A phenylalanine offers its aromatic ring from a helical site on the target, a DUF222 domain-containing protein from Micrococcales.

Target sequence: MPTFHDPVADAAEAHEVLRALAHASRTFDDPAHTYTVMGELLGGLRSLAQVLEQVATAHTWDESRAHTDSGDHWAGVEEAFAAANALRRAASLVRRAELAVDQASQHSGRVAWAPATERRGTSPERAPRALFGDGDRFAHRALSERRGLSL

Starting 64-residue minibinder: SNGVPTPDEIENLYRMAKATVRPGITDEEAEEAFKRMMPDSGYDAEMLAVMLETFMAFFRAFAQ

Here is the predicted structure of the unmutated complex.
Amino acid sequence: MPTFHDPVADAAEAHEVLRALAHASRTFDDPAHTYTVMGELLGGLRSLAQVLEQVATAHTWDESRAHTDSGDHWAGVEEAFAAANALRRAASLVRRAELAVDQASQHSGRVAWAPATERRGTSPERAPRALFGDGDRFAHRALSERRGLSL
Amino acid sequence: SNGVPTPDEIENLYRMAKATVRPGITDEEAEEAFKRMMPDSGYDAEMLAVMLETFMAFFRAFAQ
């Protein structure tokens, strides 16, 4: 259960949930579920980039308190800024990953999946339509994908 | 990148420079501090040169 006020506890929960998702997503019984999972991943990537920026800011909020394990203050300040700048780079990379997943989601939104029990191409009357787009439909891009990404 | 730091990057360079200023620090020491503060940044060499120049301008202003 997320706390929304304890970042240490919430980071541990996020780690556990991501481990569970990594295991669960090794197989998909229904490929149509991949679209829903990508939608959730897009929101997760946006949140992760924000977390990385906030953790970066937290490193340099009160740099006057920083020091190394040996007590070196100036080296401690430099390490705090190095960590913050590396985290901002990480946030930038996560935003680029979000763009790539968004592109994948747009393509995925144009795919339709025949039911697992439906046969294709077993009859001349059905095979041509099944092969040429029985599942062809307008992408959900304007309604389902862009609206979810914008808000 | 367009070869020009964003406002957020400029603010960060300002904070880095302010935190580096101390009695007796040389320009060479400040440049080395910049490098240690910007590990594997993902910026190309041209942008890093612009950012270092901006950092050093702030650093020199604070040192006066």

That ring is target Phe81, and the site also includes Trp74, Glu78 and Asn85. All structures, and all verdicts on whether binding rises, falls or holds, are computed rather than measured. Mutations are always in the binder, and each design is compared with its parent, the best design so far.

## Design 1

Problem: In the starting binder, Arg15 rests on target Phe81, Ala33 grazes target Glu78, and Ala61 makes no steady contact. Does p.Arg15Lys/p.Ala33Ser/p.Ala61Glu bind less well than the parent?

Solution: No, it is predicted to bind better and becomes the parent. Lys15 stays on target Phe81, while target Glu78 gains a hydrogen bond from Ser33 and packing from binder Arg36. The small hydroxyl may help, though no mutation is tested alone.

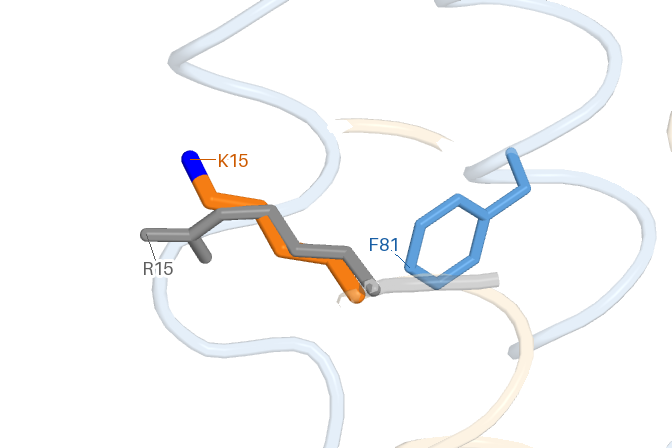
The p.Arg15Lys mutation beside target Phe81, with the old side chain gray, the new one orange and target residues blue. These views use one predicted model apiece and draw its polar contacts as dashes; only those that persist from model to model count as bonds in the text.

## Design 2

Problem: In binder helix 1, Asn12 hydrogen-bonds to target Asn85, Lys15 touches target Phe81, and Ala19 meets target Glu63 and Phe81. Explain briefly how p.Asn12Asp/p.Lys15Ile/p.Ala19Leu changes binding.

Solution: It severely erodes predicted binding. No reliable arrangement of the complex emerges, so crowding around the target ring is only a guess.

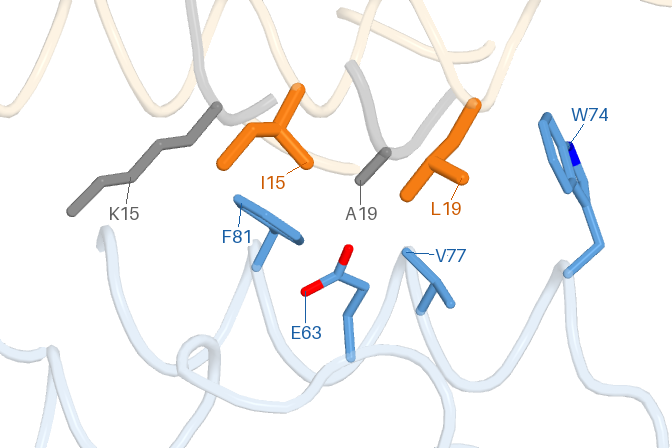
Mutations p.Ala19Leu/p.Lys15Ile with target Glu63, Trp74, Val77 and Phe81.

## Design 3

Problem: Asn12 bonds to target Asn85, Arg36 salt-bridges target Glu78, and loop residue Ser41 brushes target Arg89. After p.Asn12Glu/p.Arg36Lys/p.Ser41Asn, how well does this binder bind?

Solution: Probably less well than before, the prediction says. Glu12 trades its bond for a salt bridge to target Arg88, Lys36 touches Glu78 without bridging, and Asn41 stays marginal. The original polar pairings may be worth more than the new one.

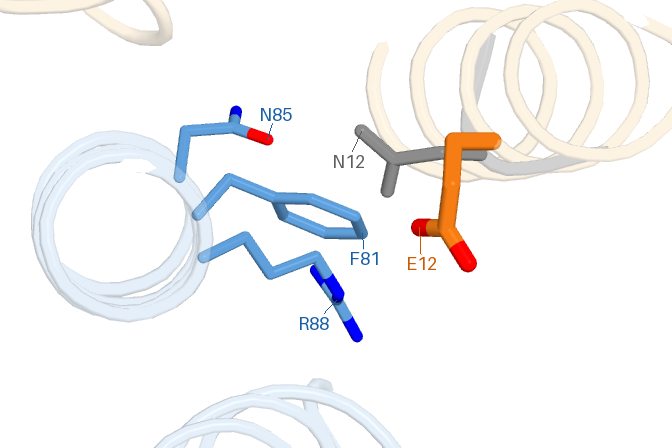
Mutation p.Asn12Glu with target Phe81, Asn85 and Arg88.

## Design 4

Problem: Loop residue Arg22 lies against target Trp74. In your view, does p.Arg22Ile make the binder stick better?

Solution: No, it makes predicted binding worse. Ile22 still touches Trp74, while binder Pro39 leaves target Ala82. A long, positive side chain plausibly suits the electron-rich indole better than a short, branched one.

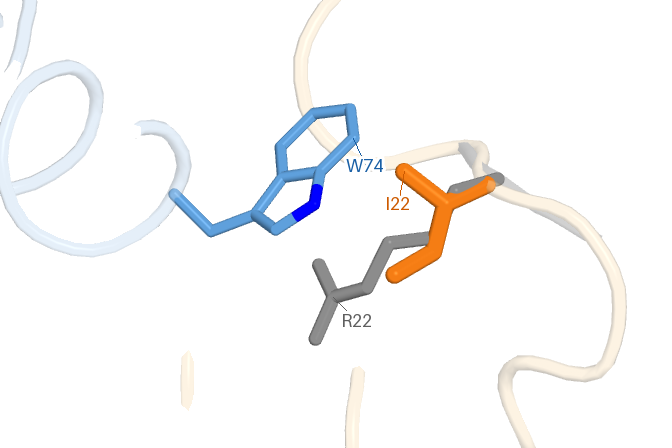
Mutation p.Arg22Ile with target Trp74.

## Design 5

Problem: Met37, in helix 2, nestles against target Glu78 and Phe81, and its backbone hydrogen-bonds to target Asn85. Does p.Met37Phe bind less well than the parent?

Solution: Yes, far less well in the prediction. Phe37 keeps those contacts, but binder Met38 and Pro39 lose target Asn85 and Ala82, respectively. A rigid ring may displace its neighbors where flexible methionine fits.

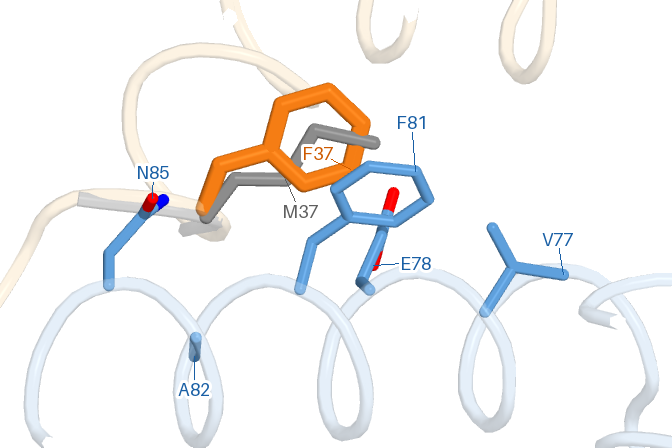
Mutation p.Met37Phe with target Val77, Glu78, Phe81, Ala82 and Asn85.

## Design 6

Problem: The parent retains Met37 against target Glu78 and Phe81. Explain how p.Met37Trp changes binding.

Solution: It sharply erodes computed binding. The binder cannot be placed with confidence, perhaps because the indole is too bulky for this space.

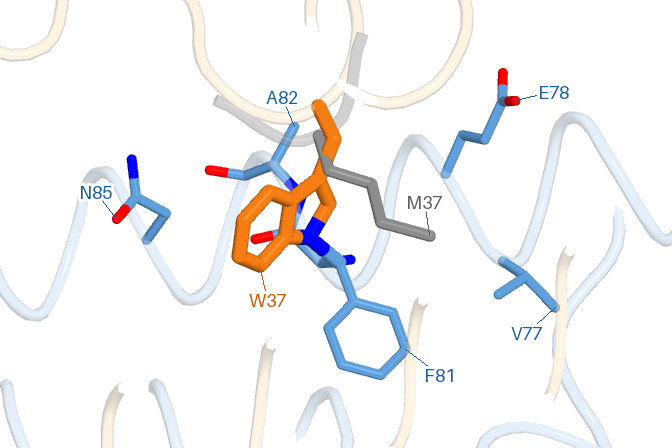
Mutation p.Met37Trp with target Val77, Glu78, Phe81, Ala82 and Asn85.

## Design 7

Problem: Ser33, in helix 2, hydrogen-bonds to target Glu78. After p.Ser33Arg, how well does this binder bind?

Solution: It is expected to bind less well. Arg33 salt-bridges Glu78, touches target Trp74 and bonds to its backbone, and binder Ile25 also reaches Trp74. However, binder Ala19 loses target Glu63, suggesting that the longer side chain shifts how helix 1 sits.

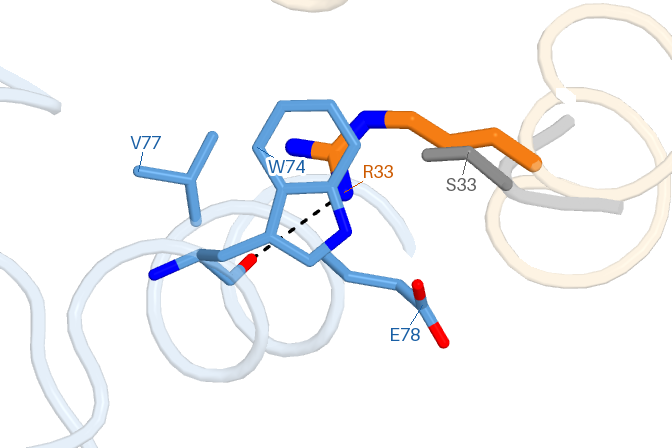
Mutation p.Ser33Arg with target Trp74, Val77 and Glu78.

## Design 8

Problem: Asn12 and Met38 both contact target Asn85, and Arg36 pairs with target Glu78. Would you say p.Asn12Met/p.Arg36Asp/p.Met38Asn makes the binder stick better?

Solution: No, predicted binding is far worse, with no trustworthy pose. Asp36 could repel Glu78, and methionine cannot reproduce the amide bond to Asn85 made by Asn12, but these effects cannot be separated.

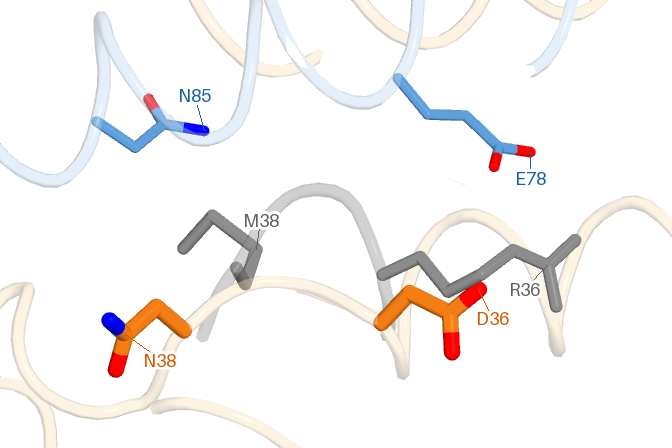
Mutations p.Arg36Asp/p.Met38Asn, laid onto the parent's pose, with target Glu78 and Asn85.

## Design 9

Problem: Met16, in helix 1, presses against target Phe81. Does p.Met16Gln bind less well than the parent?

Solution: Yes, modelled binding is weaker. Gln16 still touches the ring and hydrogen-bonds to target Asn85, but binder Asn12 loses its own bond there. The new amide may compete for that partner while giving the ring a less hydrophobic neighbor.

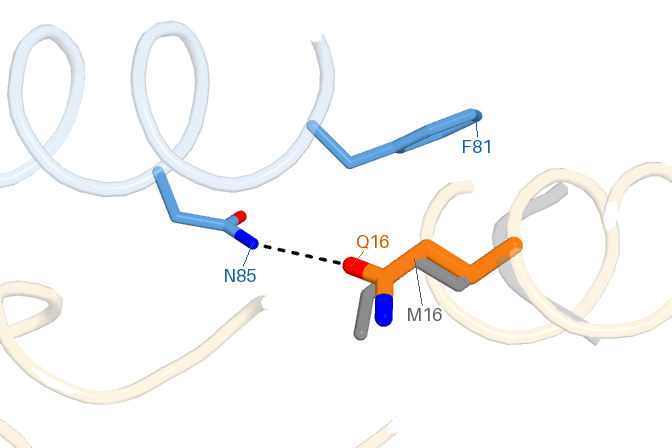
Mutation p.Met16Gln with target Phe81 and Asn85.

## Design 10

Problem: Val4 in a loop, Asp8 in helix 1 and Ala63 in helix 3 have no lasting target contacts. Explain briefly how p.Val4Glu/p.Asp8Glu/p.Ala63Lys changes binding.

Solution: It boosts predicted binding, and all three mutations carry forward. None of the new residues engages the target, and binder Pro39 loses target Ala82, so contacts do not explain the gain.

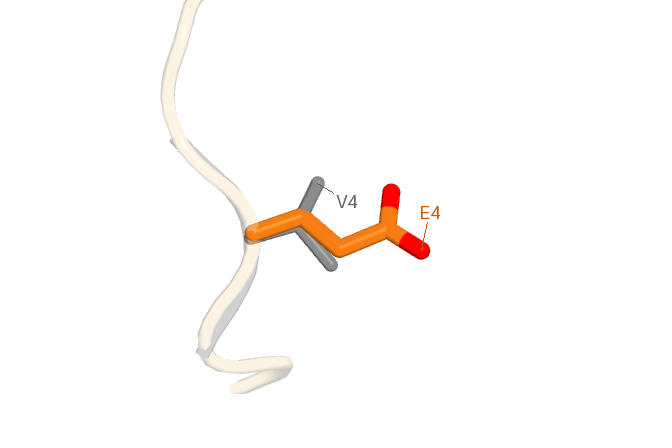
Mutation p.Val4Glu, with no target residue near enough to draw.

## Design 11

Problem: Pro39, at the end of helix 2, now lacks a steady target contact. After p.Pro39Lys, how well does this binder bind?

Solution: Probably better than before, as computed, making this the new parent. Lys39 finds no steady partner either, and binder Arg36 keeps its salt bridge to target Glu78 but loses its packing there. The contacts leave the improvement unexplained.

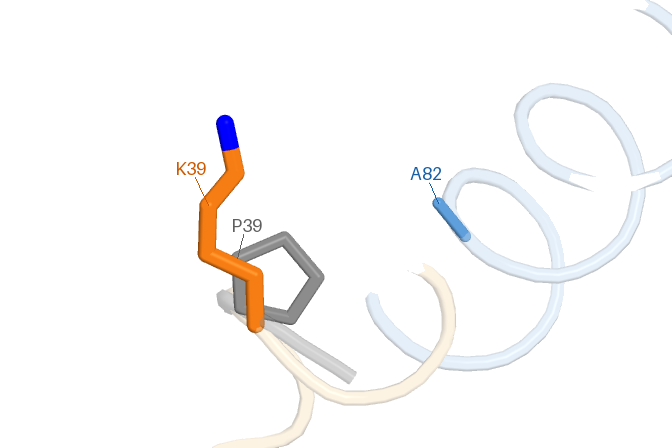
Mutation p.Pro39Lys with target Ala82.

## Design 12

Problem: In the updated parent, Ser33 still bonds to target Glu78. What is your view: does p.Ser33Arg make this binder stick better?

Solution: No, predicted binding worsens again. Arg33 engages target Trp74 and Glu78, and binder Arg36 regains its packing, yet binder Ala19 once more loses target Glu63. Added local contacts seem to cost fit elsewhere.

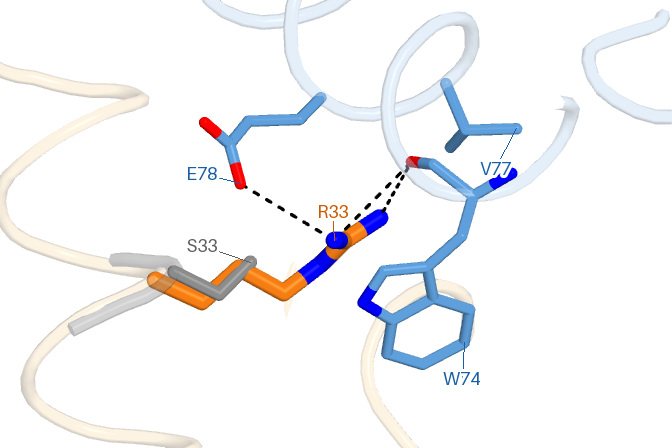
Mutation p.Ser33Arg with target Trp74, Val77 and Glu78.

## Design 13

Problem: Lys15, Met16 and Met37 all lie against target Phe81. Does p.Lys15Arg/p.Met16Glu/p.Met37Val bind less well than the parent?

Solution: Yes, it is predicted to bind far less well. Arg15 leaves the ring for the backbone of target Thr60, while Glu16 and Val37 stay on it. Binder positions 12, 37 and 38 all lose target Asn85. A charge and a shorter side chain beside the ring may together unsettle the interface.

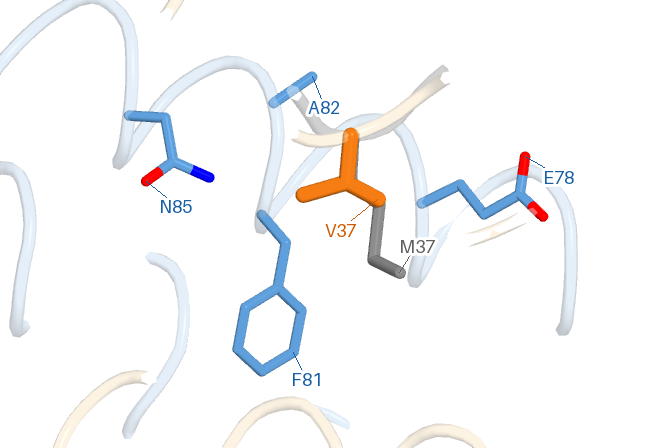
Mutation p.Met37Val with target Glu78, Phe81, Ala82 and Asn85.

## Design 14

Problem: Arg22 leans on target Trp74, Ser33 bonds to target Glu78, and loop residue Asp40 skims target Asn85, Ala86 and Arg89. Explain briefly how p.Arg22Phe/p.Ser33Asn/p.Asp40Leu changes binding.

Solution: It greatly erodes modelled binding. The complex is too uncertain for its contacts to be read or any one mutation blamed.

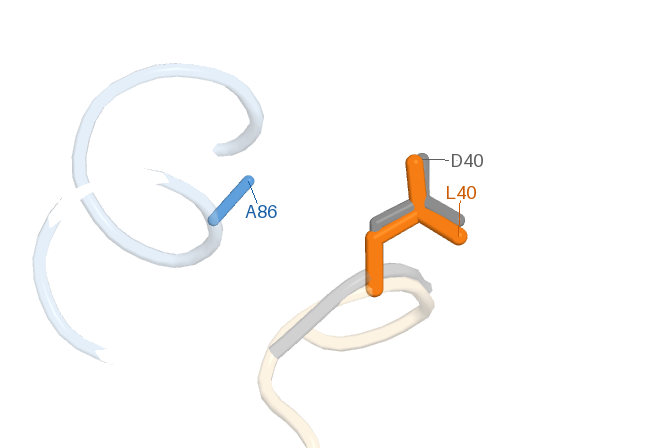
Mutation p.Asp40Leu with target Ala86.

## Design 15

Problem: Target Asn85 receives a hydrogen bond from Asn12, packing from Met38 and a glancing touch from Asp40. After p.Asn12Leu/p.Met38Ser/p.Asp40Trp, how well does this binder bind?

Solution: Probably far less well, by the prediction. Leu12 rests on target Phe81 instead, while Ser38 and Trp40 scarcely reach the target. A loosened hold on Asn85 is a likely cause.

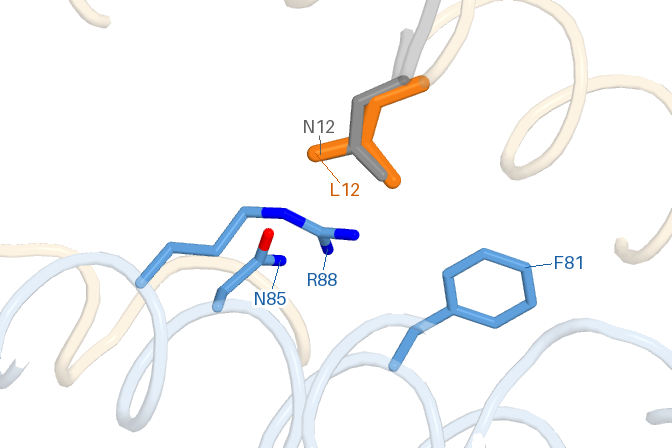
Mutation p.Asn12Leu with target Phe81, Asn85 and Arg88.

## Design 16

Problem: Ala17, in helix 1, has no steady target partner. Do you think p.Ala17Gly makes the binder stick better?

Solution: No, predicted binding stays roughly where it was, and the parent keeps alanine. Gly17 also lacks a target partner, which may be why it matters little.

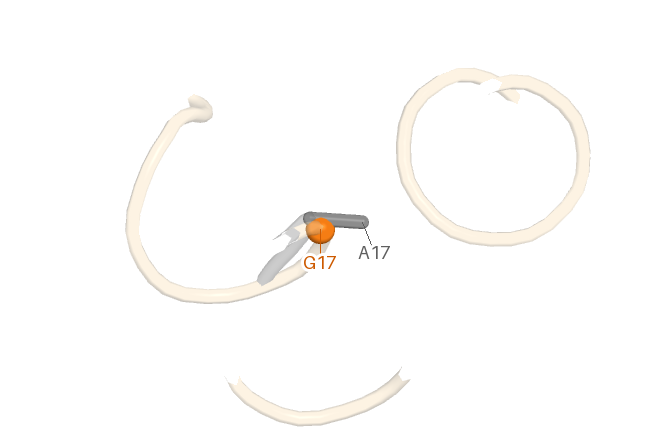
Mutation p.Ala17Gly, with no target residue near enough to draw.

## Design 17

Problem: Met37 meets target Glu78 and Phe81, with a backbone bond to target Asn85. Does p.Met37Asn bind less well than the parent?

Solution: Yes, computed binding is far weaker. Only the backbone bond survives. Asparagine appears too short and polar to replace methionine's packing.

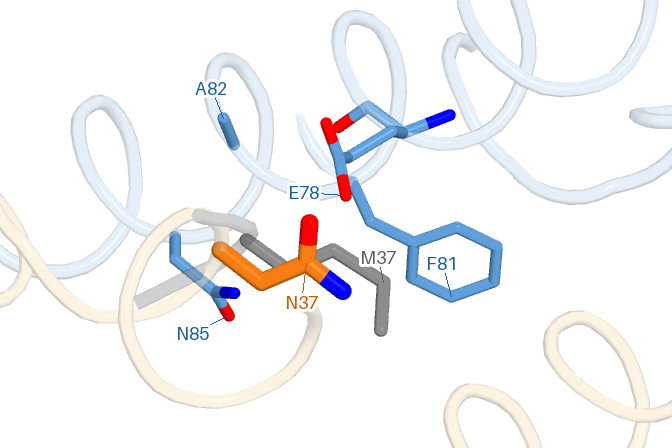
Mutation p.Met37Asn with target Glu78, Phe81, Ala82 and Asn85.

## Design 18

Problem: Lys15 touches target Phe81, Ser33 bonds to target Glu78, and Asp40 brushes target Asn85, Ala86 and Arg89. Explain briefly how p.Lys15Arg/p.Ser33Thr/p.Asp40Ser changes binding.

Solution: It erodes predicted binding. All three replacements keep those contacts, and Thr33 adds packing against Glu78, so the contacts offer no clear reason.

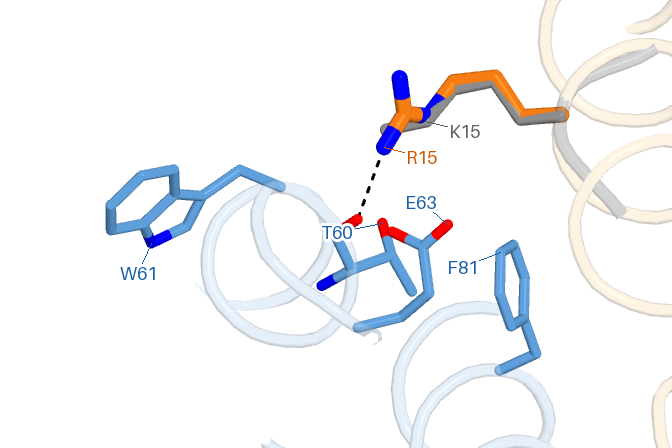
Mutation p.Lys15Arg with target Thr60, Trp61, Glu63 and Phe81.

## Design 19

Problem: Asn12 bonds to target Asn85, Arg22 lies on target Trp74, and loop residue Gly42 grazes target Arg89. After p.Asn12Trp/p.Arg22Ala/p.Gly42Trp, how well does this binder bind?

Solution: It is expected to bind far less well. Trp12 keeps the bond and adds target Thr60, Phe81, Ala84 and Arg88, while Trp42 meets target Arg89, Leu93 and Arg96. Ala22 still touches Trp74, but binder Met38 loses Asn85. The bulky rings may disturb the fit, and alanine may cover Trp74 poorly.

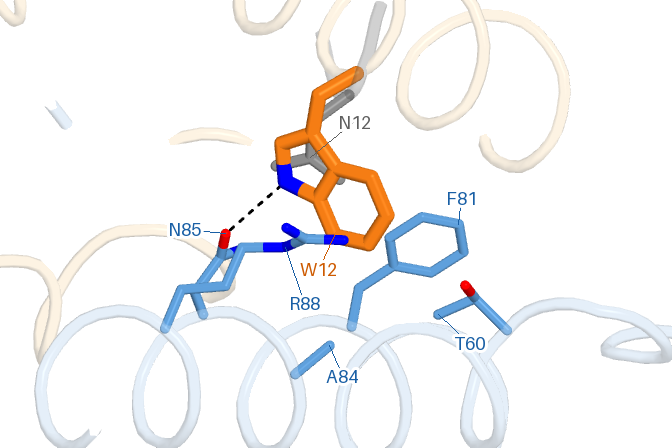
Mutation p.Asn12Trp with target Thr60, Phe81, Ala84, Asn85 and Arg88.

## What the target wants

Design 11 is the best overall, with a confidently modelled interface and far better predicted binding than the start. It carries p.Val4Glu/p.Asp8Glu/p.Arg15Lys/p.Ala33Ser/p.Pro39Lys/p.Ala61Glu/p.Ala63Lys.

Final sequence: SNGEPTPEEIENLYKMAKATVRPGITDEEAEESFKRMMKDSGYDAEMLAVMLETFMAFFREFKQ

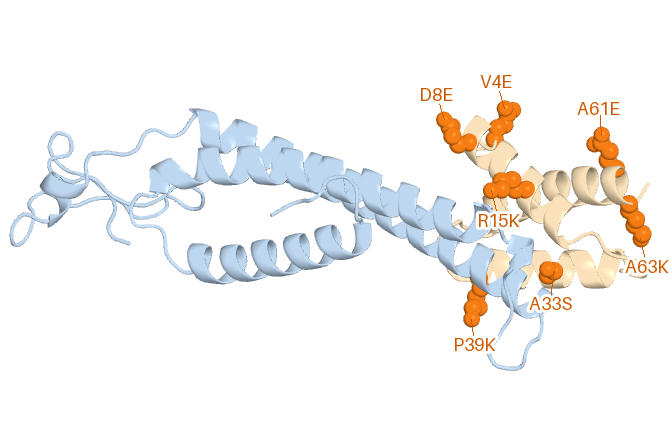
The final complex, with the target pale blue, the binder pale orange and side chains that differ from the start as orange spheres.

The predictions favor surrounding target Phe81 with the binder's flexible Lys15, Met16 and Met37 and its small Ala19, which also touches target Glu63. Position 37 gives the clearest lesson: it appears to need a long, pliable, nonpolar side chain, since aromatic and short polar replacements fare far worse.

Around this center, they favor the amide of Asn12 and the packing of Met38 at target Asn85, the small hydroxyl of Ser33 and the positive charge of Arg36 at target Glu78, and the long Arg22 at target Trp74. Charged residues outside the contact surface also accompany the gains, for reasons that remain unclear.

They argue against polar replacements for binder Met16, arginine at binder position 33, and combinations that add new contacts while giving up those to target Asn85.